The target was a bacterial RelE-family toxin from a toxin-antitoxin system.

Target sequence: MKFVLARTKKFKKSFKKLHLKDKDEAIYIDVVSKLLNGIPLDKKYKDHLLKGNTEQYKECHLKPDLLLIYRLHKNEVQLIDIGSHSELFE

Starting nanobody (VHH), numbered sequentially along the chain: EVQLVESGGGLVQPGRSLTLSCAASGFTFGILWMGWYRQAPGKQRELVAAISDERKVYADSVKGRFTISRDNAKNSIYLQMNSLRPEDTALYYCAAVPEGEKARLYWGQGTQVTVSS

Computed backbone of the complex, before any changes:
Amino acid sequence: MKFVLARTKKFKKSFKKLHLKDKDEAIYIDVVSKLLNGIPLDKKYKDHLLKGNTEQYKECHLKPDLLLIYRLHKNEVQLIDIGSHSELFE
Amino acid sequence: EVQLVESGGGLVQPGRSLTLSCAASGFTFGILWMGWYRQAPGKQRELVAAISDERKVYADSVKGRFTISRDNAKNSIYLQMNSLRPEDTALYYCAAVPEGEKARLYWGQGTQVTVSS
């Protein structure tokens, strides 16, 4: 299954601010590539639906405190936001 | 139409080197990232190396041995693979995500690299 990548303005802003280190950007590219290819993420990424979210947003952990918020909708992988737990939820 | 064409795969002995090439055509300006992925039998396709805005990133398993490069004039990327090991045996794919509102991930057909005595 082939998905189309869409990135929100919020995601783009957060991504630019993070200035990911090379290793973290490699993880991000690998994970997004798997999502676009419809491949299930490895268990280590702890991929799950966000509780209490009516938009059906999902969260995965690129690393313990680097979270990717996304949604699968109408054959799109929509990247909603990215950051640490405190940046996204506090 | 977007096309990615890989070349340079082959059978080599452990410790030897290979260079993979990927020629891209049909892209407009602005590529979000472009890179090399590999898939060994029975495993998922995984990122090997990528270029994003002149920034080069590598999987841990190849860091220090593989080098990705880009020739903007030829719209091509390369993967220099040194100190090859049997565990590097895989089908290697070139892939790209263009800039844009709705961007697809494009794949080449793959080129086989086999590292064996």
């Amino acid at each position: 299954m082939k998905f189309v990548l869409a990135r929100t303005k919020k995601f783009k802003k957060s991504f630019k601010k993070l200035h990911l280190k090379d290793k973290d950007e490699a993880i991000y590219i690998d994970v997004v590539s798997k999502l676009l290819n419809g491949i299930p993420l490895d268990k280590k990424y702890k991929d799950h639906l966000l509780k209490g979210n009516t938009e059906q947003y999902k969260e995965c952990h690129l690393k313990p405190d680097l979270l990717l918020i996304y949604r699968l909708h109408k054959n799109e992988v929509q990247l909603i936001d990215i950051g640490s737990h405190s940046e996204l939820f506090e | 139409e977007v096309q990615l064409v890989e070349s340079g795969g082959g059978l080599v002995q452990p410790g030897r080197s290979l260079t993979l090439s990927c020629a891209a055509s049909g892209f407009t300006f602005g590529i979000l990232w472009m890179g090399w992925y590999r898939q060994a039998p029975g495993k998922q396709r995984e990122l090997v190396a990528a270029i994003s805005d002149e920034r080069k990133v590598y999987a841990d398993s190849v860091k220090g041995r593989f080098t990705i490069s880009r020739d903007n004039a030829k719209n091509s990327i390369y993967l220099q693979m040194n100190s090859l090991r049997p565990e590097d045996t895989a089908l290697y794919y070139c892939a790209a995500v263009p800039e844009g509102e709705k961007a697809r991930l494009y794949w080449g057909q793959g080129t086989q690299v086999t590292v064996s005595s």

All structures and changes in binding reported here were predicted, not measured.

The first candidate combined Y to F at position 58 in CDR2 with three CDR3 swaps: V to A at 97, K to Y at 102 and R to K at 104. Its predicted affinity declined sharply from that of the starting design, which remained the incumbent. The binder's K102 had lain against target V4 and formed a salt bridge with target E76, while the other three residues had made only glancing or like-charge contacts. The variant could not be placed reliably on the target, and no single swap could be blamed.

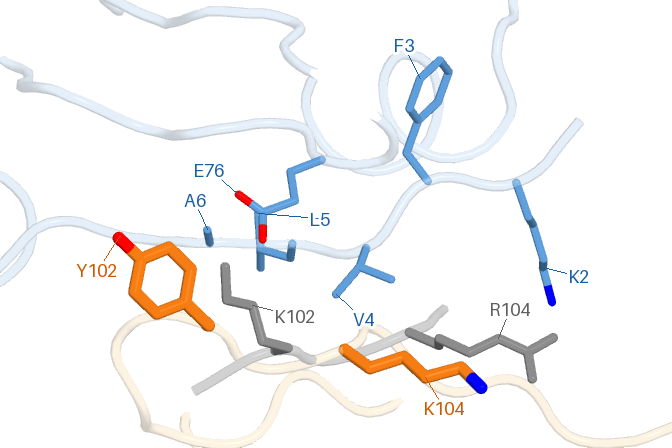
K to Y at position 102 and R to K at 104 near target K2, V4 and E76, with old side chains in gray, new ones in orange and target residues in blue. In every panel, a dashed line is a polar contact in that particular model; a bond that most other predictions lack is treated as absent in the text.

With R to Y at position 55 in CDR2, modelled engagement with the target faded drastically. The arginine had formed salt bridges with target D22 and E25 and hydrogen bonds to the backbone of target L20 and K21. The tyrosine variant gave no dependable complex, which suggested that a bulky, neutral ring was a poor match for this acidic patch.

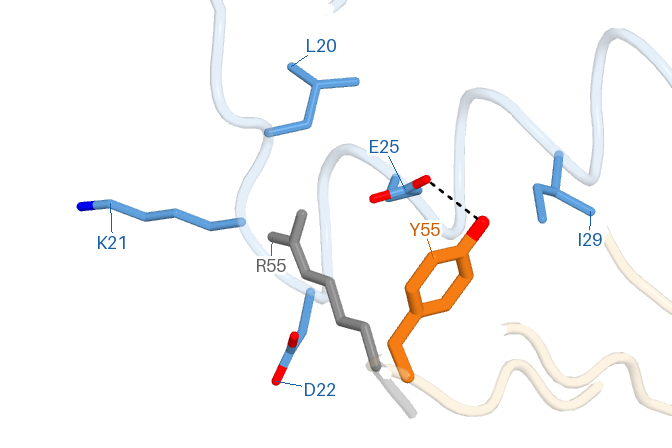
R to Y at position 55, beside target L20, K21, D22 and E25.

Under W to V at position 33 in CDR1, predicted binding was severely impaired. The tryptophan had covered a hydrophobic patch made of target L5, I29 and V32, and with valine no convincing binding mode emerged. The much smaller side chain probably could not span that surface.

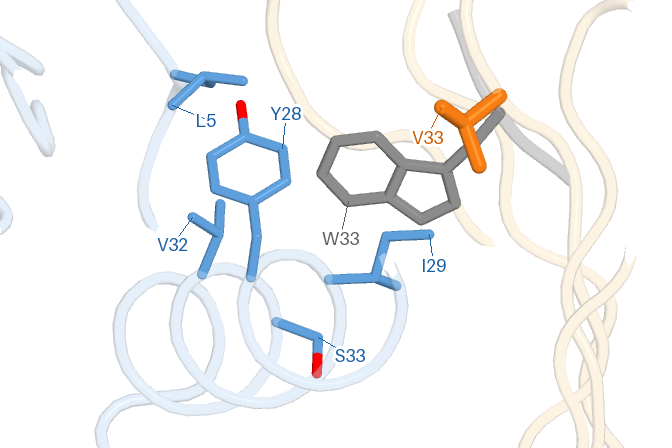
W to V at position 33, with target L5, I29 and V32.

After I to Y at position 31 in CDR1, predicted affinity improved, and this candidate became the incumbent. Neither residue made a lasting contact with the target. Elsewhere, the binder's R55 stopped resting against target K21, and its R104 was no longer close to the like-charged target K2. Less repulsion may have helped, but the contacts offered no direct explanation for the gain.

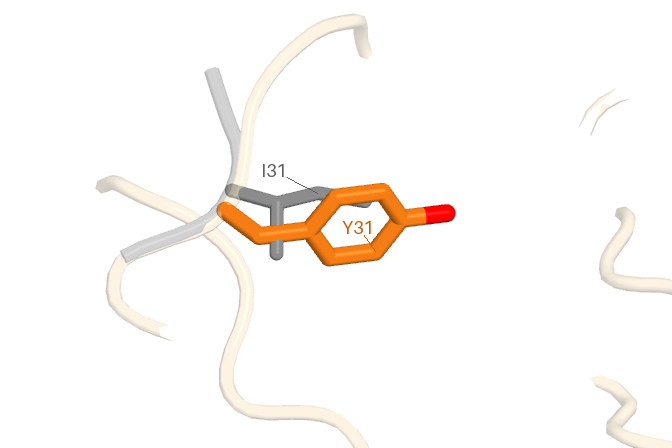
I to Y at position 31, with no target residue near enough to show.

Bearing R to K at position 55, the binder was expected to hold the target with about the same strength, so the incumbent stayed. Lysine kept the salt bridges to target D22 and E25 and the hydrogen bond to the L20 backbone, and it also lay against D22. One flexible, positive side chain apparently stood in well for the other.

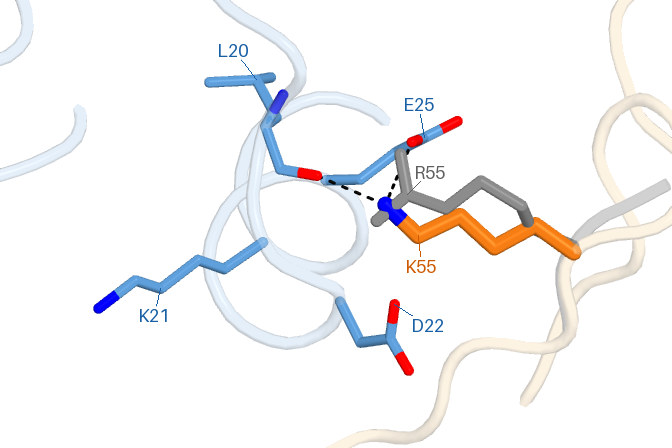
R to K at position 55, facing target L20, D22 and E25.

The next candidate carried four CDR3 swaps: V to W at position 97, G to Q at 100, K to M at 102 and A to Y at 103. It was predicted to bind far more weakly than the incumbent. The binder's V97 and G100 had only grazed the target, but K102 had paired with target E76, and A103 had shared a backbone hydrogen bond with target L5. No trustworthy complex was obtained. The added bulk may have kept the loop from lying along the target's strand, though the swaps were not separated.

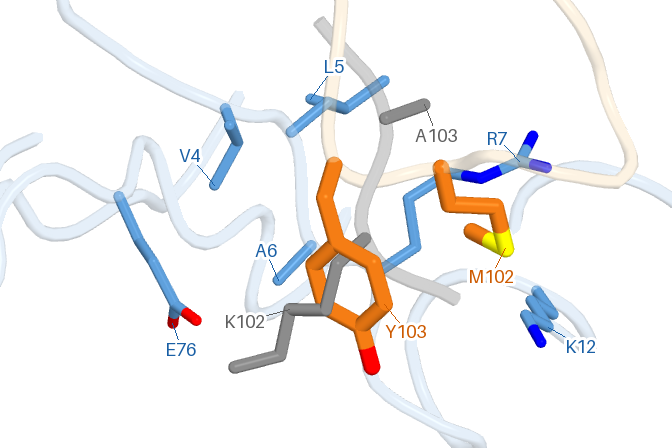
K to M at position 102 and A to Y at 103, alongside target V4, L5, A6 and E76.

For the variant with S to G at position 52 in CDR2, computed affinity declined. The serine had hydrogen-bonded to target E25, whereas glycine made no persistent contact. Removing the side chain may have left a gap beside E25 or made the loop too flexible.

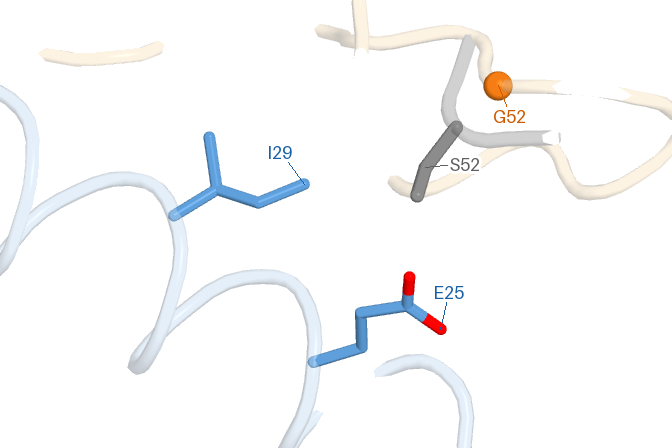
S to G at position 52, near target E25 and I29.

With K to A at position 56 in CDR2, engagement was predicted to remain steady, and the incumbent was kept. Lysine and alanine alike only brushed target D22, so the positive charge here seemed to contribute little despite the acidic patch nearby.

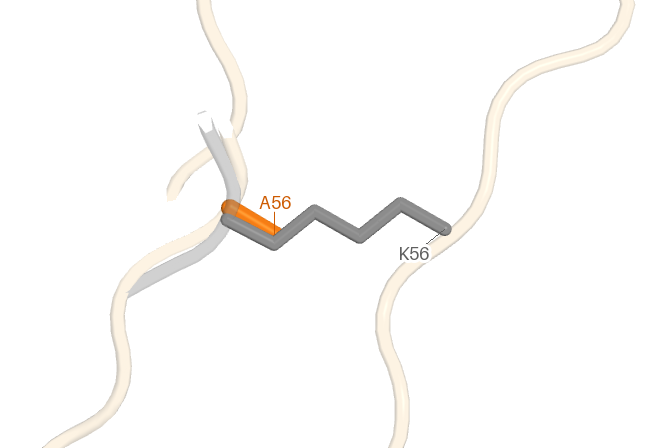
K to A at position 56, with no target residue close enough to appear.

Modelled binding under K to H at position 102 in CDR3 was impaired. The lysine had rested against target V4, A6 and E76 and formed a salt bridge with E76. Histidine, shorter and mostly uncharged, merely skimmed these residues. Losing both the close packing and the ion pair was the likely cost.

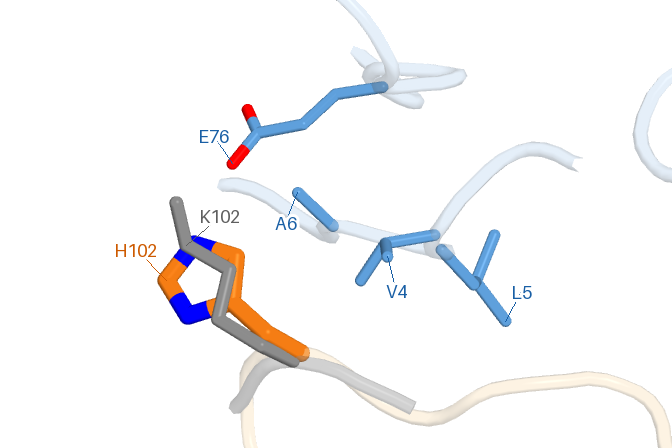
K to H at position 102, opposite target V4, A6 and E76.

Another candidate joined S to T at position 52, R to K at 55 and K to A at 56, all in CDR2, with K to R at 102 in CDR3. Predicted affinity after these swaps improved, and all four passed into the new incumbent. T52 gave up the serine's hydrogen bond and only lightly touched target E25 and I29. K55 kept the arginine's polar contacts while settling against target D22 and E25, and A56 stayed peripheral. R102 retained the packing against target V4 and the salt bridge with E76, though not the packing against A6. The swaps at 55 and 56 had each been neutral alone, so the gain may have come from the other two or from the combination.

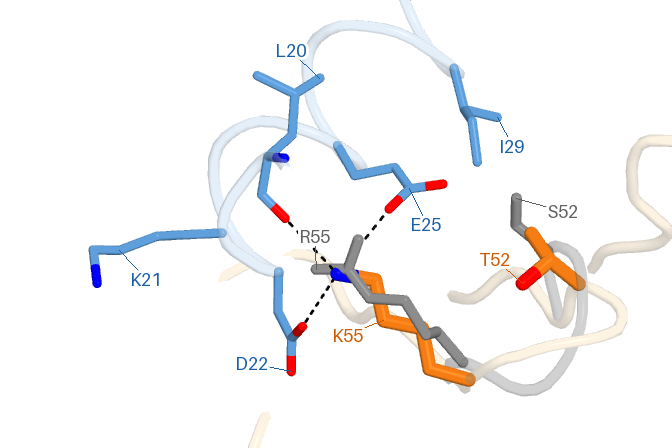
R to K at position 55 and S to T at 52, with target L20, D22, E25 and I29.

Carrying K to Y at position 55, the binder was predicted to bind much less strongly. Tyrosine kept the hydrogen bond to the backbone of target L20, lay against K21 and E25, and hydrogen-bonded to E25. However, both salt bridges and the packing against target D22 were gone. As before, a large aromatic ring seemed ill suited to this polar site, even when it found contacts of its own.

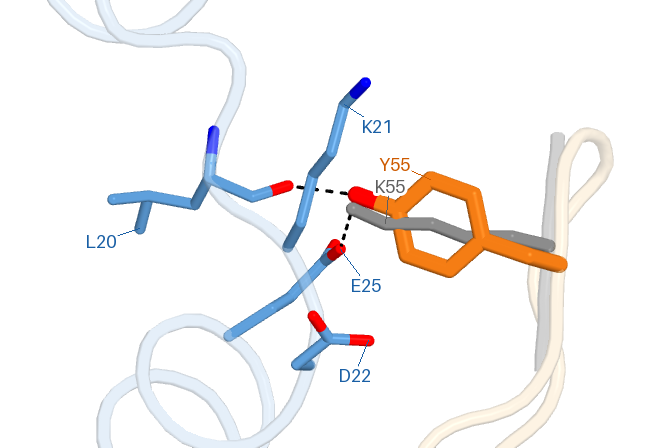
K to Y at position 55, among target L20, K21, D22 and E25.

The candidate with L to M at position 105 in CDR3 was computed to bind more strongly than the incumbent and replaced it. Both side chains sat against S33 and L36 on a target helix. With the partners unchanged, the reason was uncertain, but the longer, unbranched methionine may have followed that surface more closely.

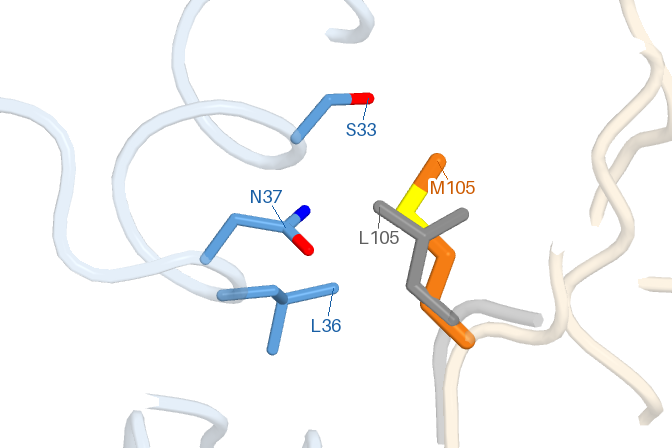
L to M at position 105, next to target S33, L36 and N37.

For K to N at position 55, predicted affinity held roughly steady, and the incumbent kept its lysine. Asparagine lost the salt bridges to target D22 and E25 and the bond to the L20 backbone, making only a hydrogen bond to E25. Positive charge therefore did not seem essential here, and tyrosine had more likely suffered from its size or shape than from its neutrality alone.

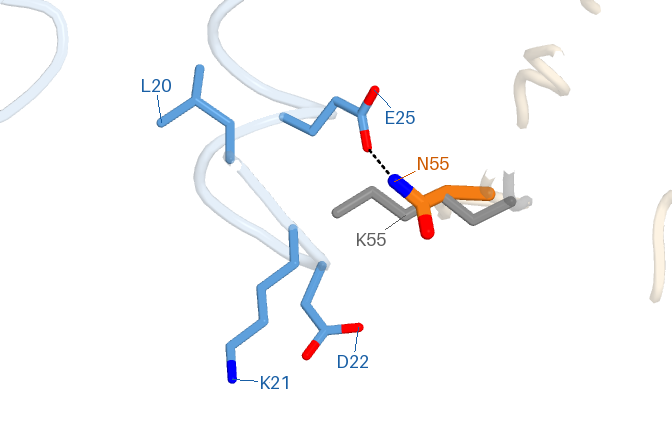
K to N at position 55, near target L20, D22 and E25.

With M to A at position 34 in CDR1, modelled engagement stayed about level, and the swap was not carried forward. Neither residue made sustained contact with the target. The neighbouring binder residue W33 picked up a contact with target L5, without evident benefit.

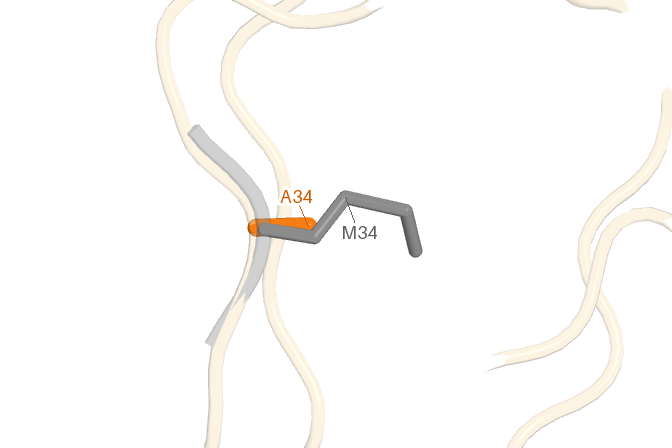
M to A at position 34, with no target residue within drawing range.

The following candidate had L to R at position 32 in CDR1, A to S at 50 in CDR2, and V to L at 97 and E to Y at 101 in CDR3. Predicted binding was greatly impaired, and the binder shifted on the target. R32 paired with target E25 where leucine had rested on target R7, and S50 lost the alanine's packing against target I29. L97 reached target L5 and I29, while Y101 traded a salt bridge with target K12 for packing against T8, K9 and K12.

New hydrogen bonds ran from the CDR3 backbone to target R7 and from the binder's Y37 to target D30. Meanwhile the binder's W33, Y37 and L47 lost their packing against target V32, S33 and A26, respectively. The new contacts apparently did not make up for a poorer seat on the helix, though which swap caused the shift was unclear.

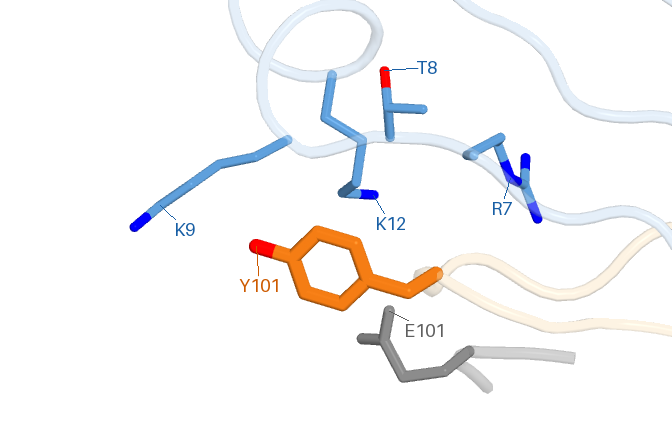
E to Y at position 101, beside target R7, T8, K9 and K12.

After W to I at position 33, K to H at 55, A to N at 56 and E to W at 101, spread over all three CDRs, predicted affinity was much reduced. I33 still met target I29 but no longer V32. H55 touched target D22 and hydrogen-bonded to E25 without forming salt bridges, N56 remained marginal, and W101 lost the pairing with target K12. The binder's L47 also let go of target D30, while its T52 and R104 gained contacts with target E25 and V4, respectively. Given the earlier valine result, shrinking W33 was a plausible contributor, but this candidate did not isolate it.

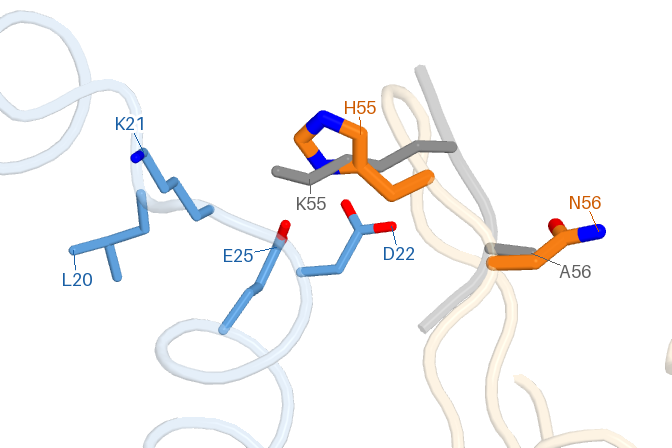
K to H at position 55 and A to N at 56, with target L20, K21, D22 and E25.

Bearing L to I at position 32 in CDR1, the binder had essentially unchanged predicted strength, and leucine was retained. Both isomers lay against target R7 and seemed to serve equally well. A salt bridge also appeared between the binder's E99 and target R7, with no clear gain.

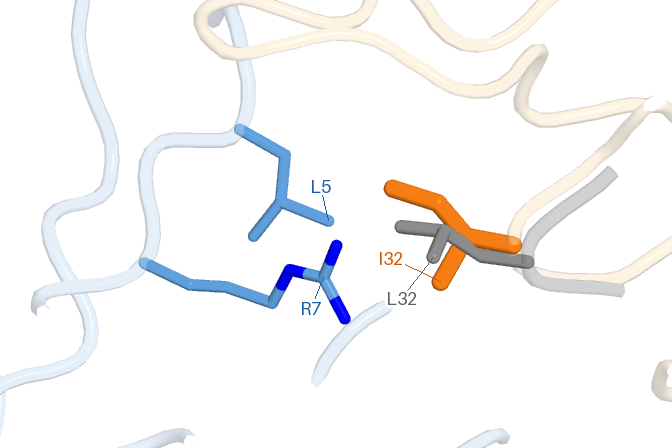
L to I at position 32, near target L5 and R7.

The candidate with R to Y at position 102 in CDR3 was predicted to bind about as strongly as the incumbent, which stayed in place. Tyrosine gave up the salt bridge with target E76 and the contact with V4, but packed against A6 and E76. Set beside the histidine result, this suggested that close packing could substitute for charge here. It also made tyrosine at 102 less likely to be the sole cause of the first candidate's decline.

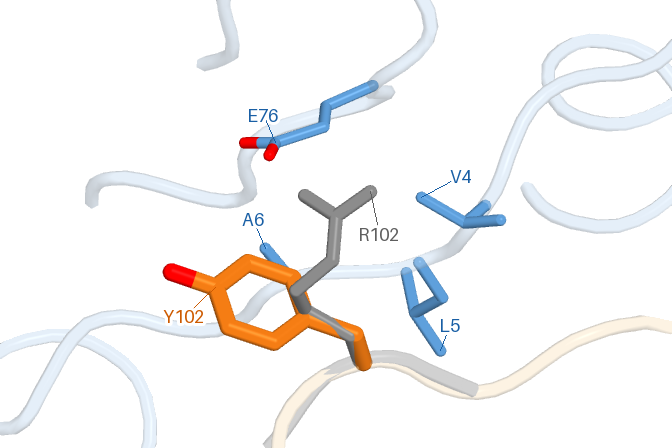
R to Y at position 102, facing target V4, A6 and E76.

The best design overall was the incumbent established by L to M at position 105. It also carried I to Y at 31, S to T at 52, R to K at 55, K to A at 56 and K to R at 102. It was predicted to bind far better than the starting design, and its interface was modelled with confidence.

Final sequence: EVQLVESGGGLVQPGRSLTLSCAASGFTFGYLWMGWYRQAPGKQRELVAAITDEKAVYADSVKGRFTISRDNAKNSIYLQMNSLRPEDTALYYCAAVPEGERARMYWGQGTQVTVSS

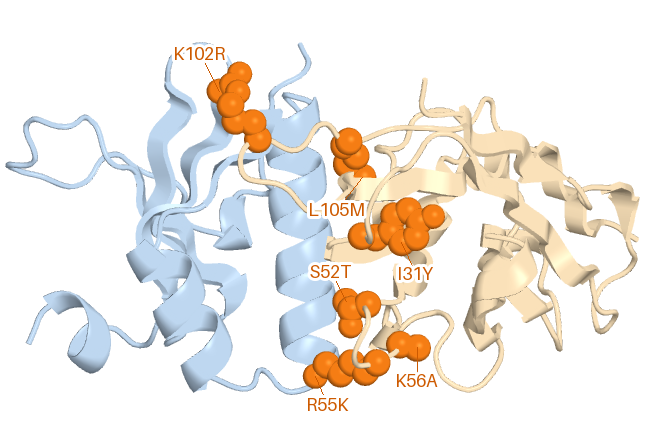
The whole final complex, with the target in pale blue, the binder in pale orange and the side chains that differ from the start as orange spheres.

The predictions favored a binder seated firmly on the target helix running through I29 and S33. That meant a large hydrophobic side chain at binder position 33, where tryptophan covered target I29 and V32, and methionine rather than leucine at 105. The binder's A50 and V57 and its framework residues Y37, L47 and W107 also lined this helix, though none was varied alone. Along the target's strand, the best design kept L32 against target R7 and a backbone hydrogen bond from A103 to target L5, with E101 paired to target K12 nearby.

At the acidic patch of target D22 and E25, the predictions favored lysine or arginine at position 55, with asparagine about as good, and a small hydroxyl-bearing residue at 52. Position 102 did best with a side chain able to pack against target E76, whether lysine, arginine or tyrosine. Tyrosine was preferred to isoleucine at 31 for reasons that stayed unclear, and positions 34 and 56 tolerated alanine. The swaps to avoid were tyrosine at 55, a small replacement for W33, glycine at 52 and histidine at 102, along with adding several bulky residues to CDR3 at once.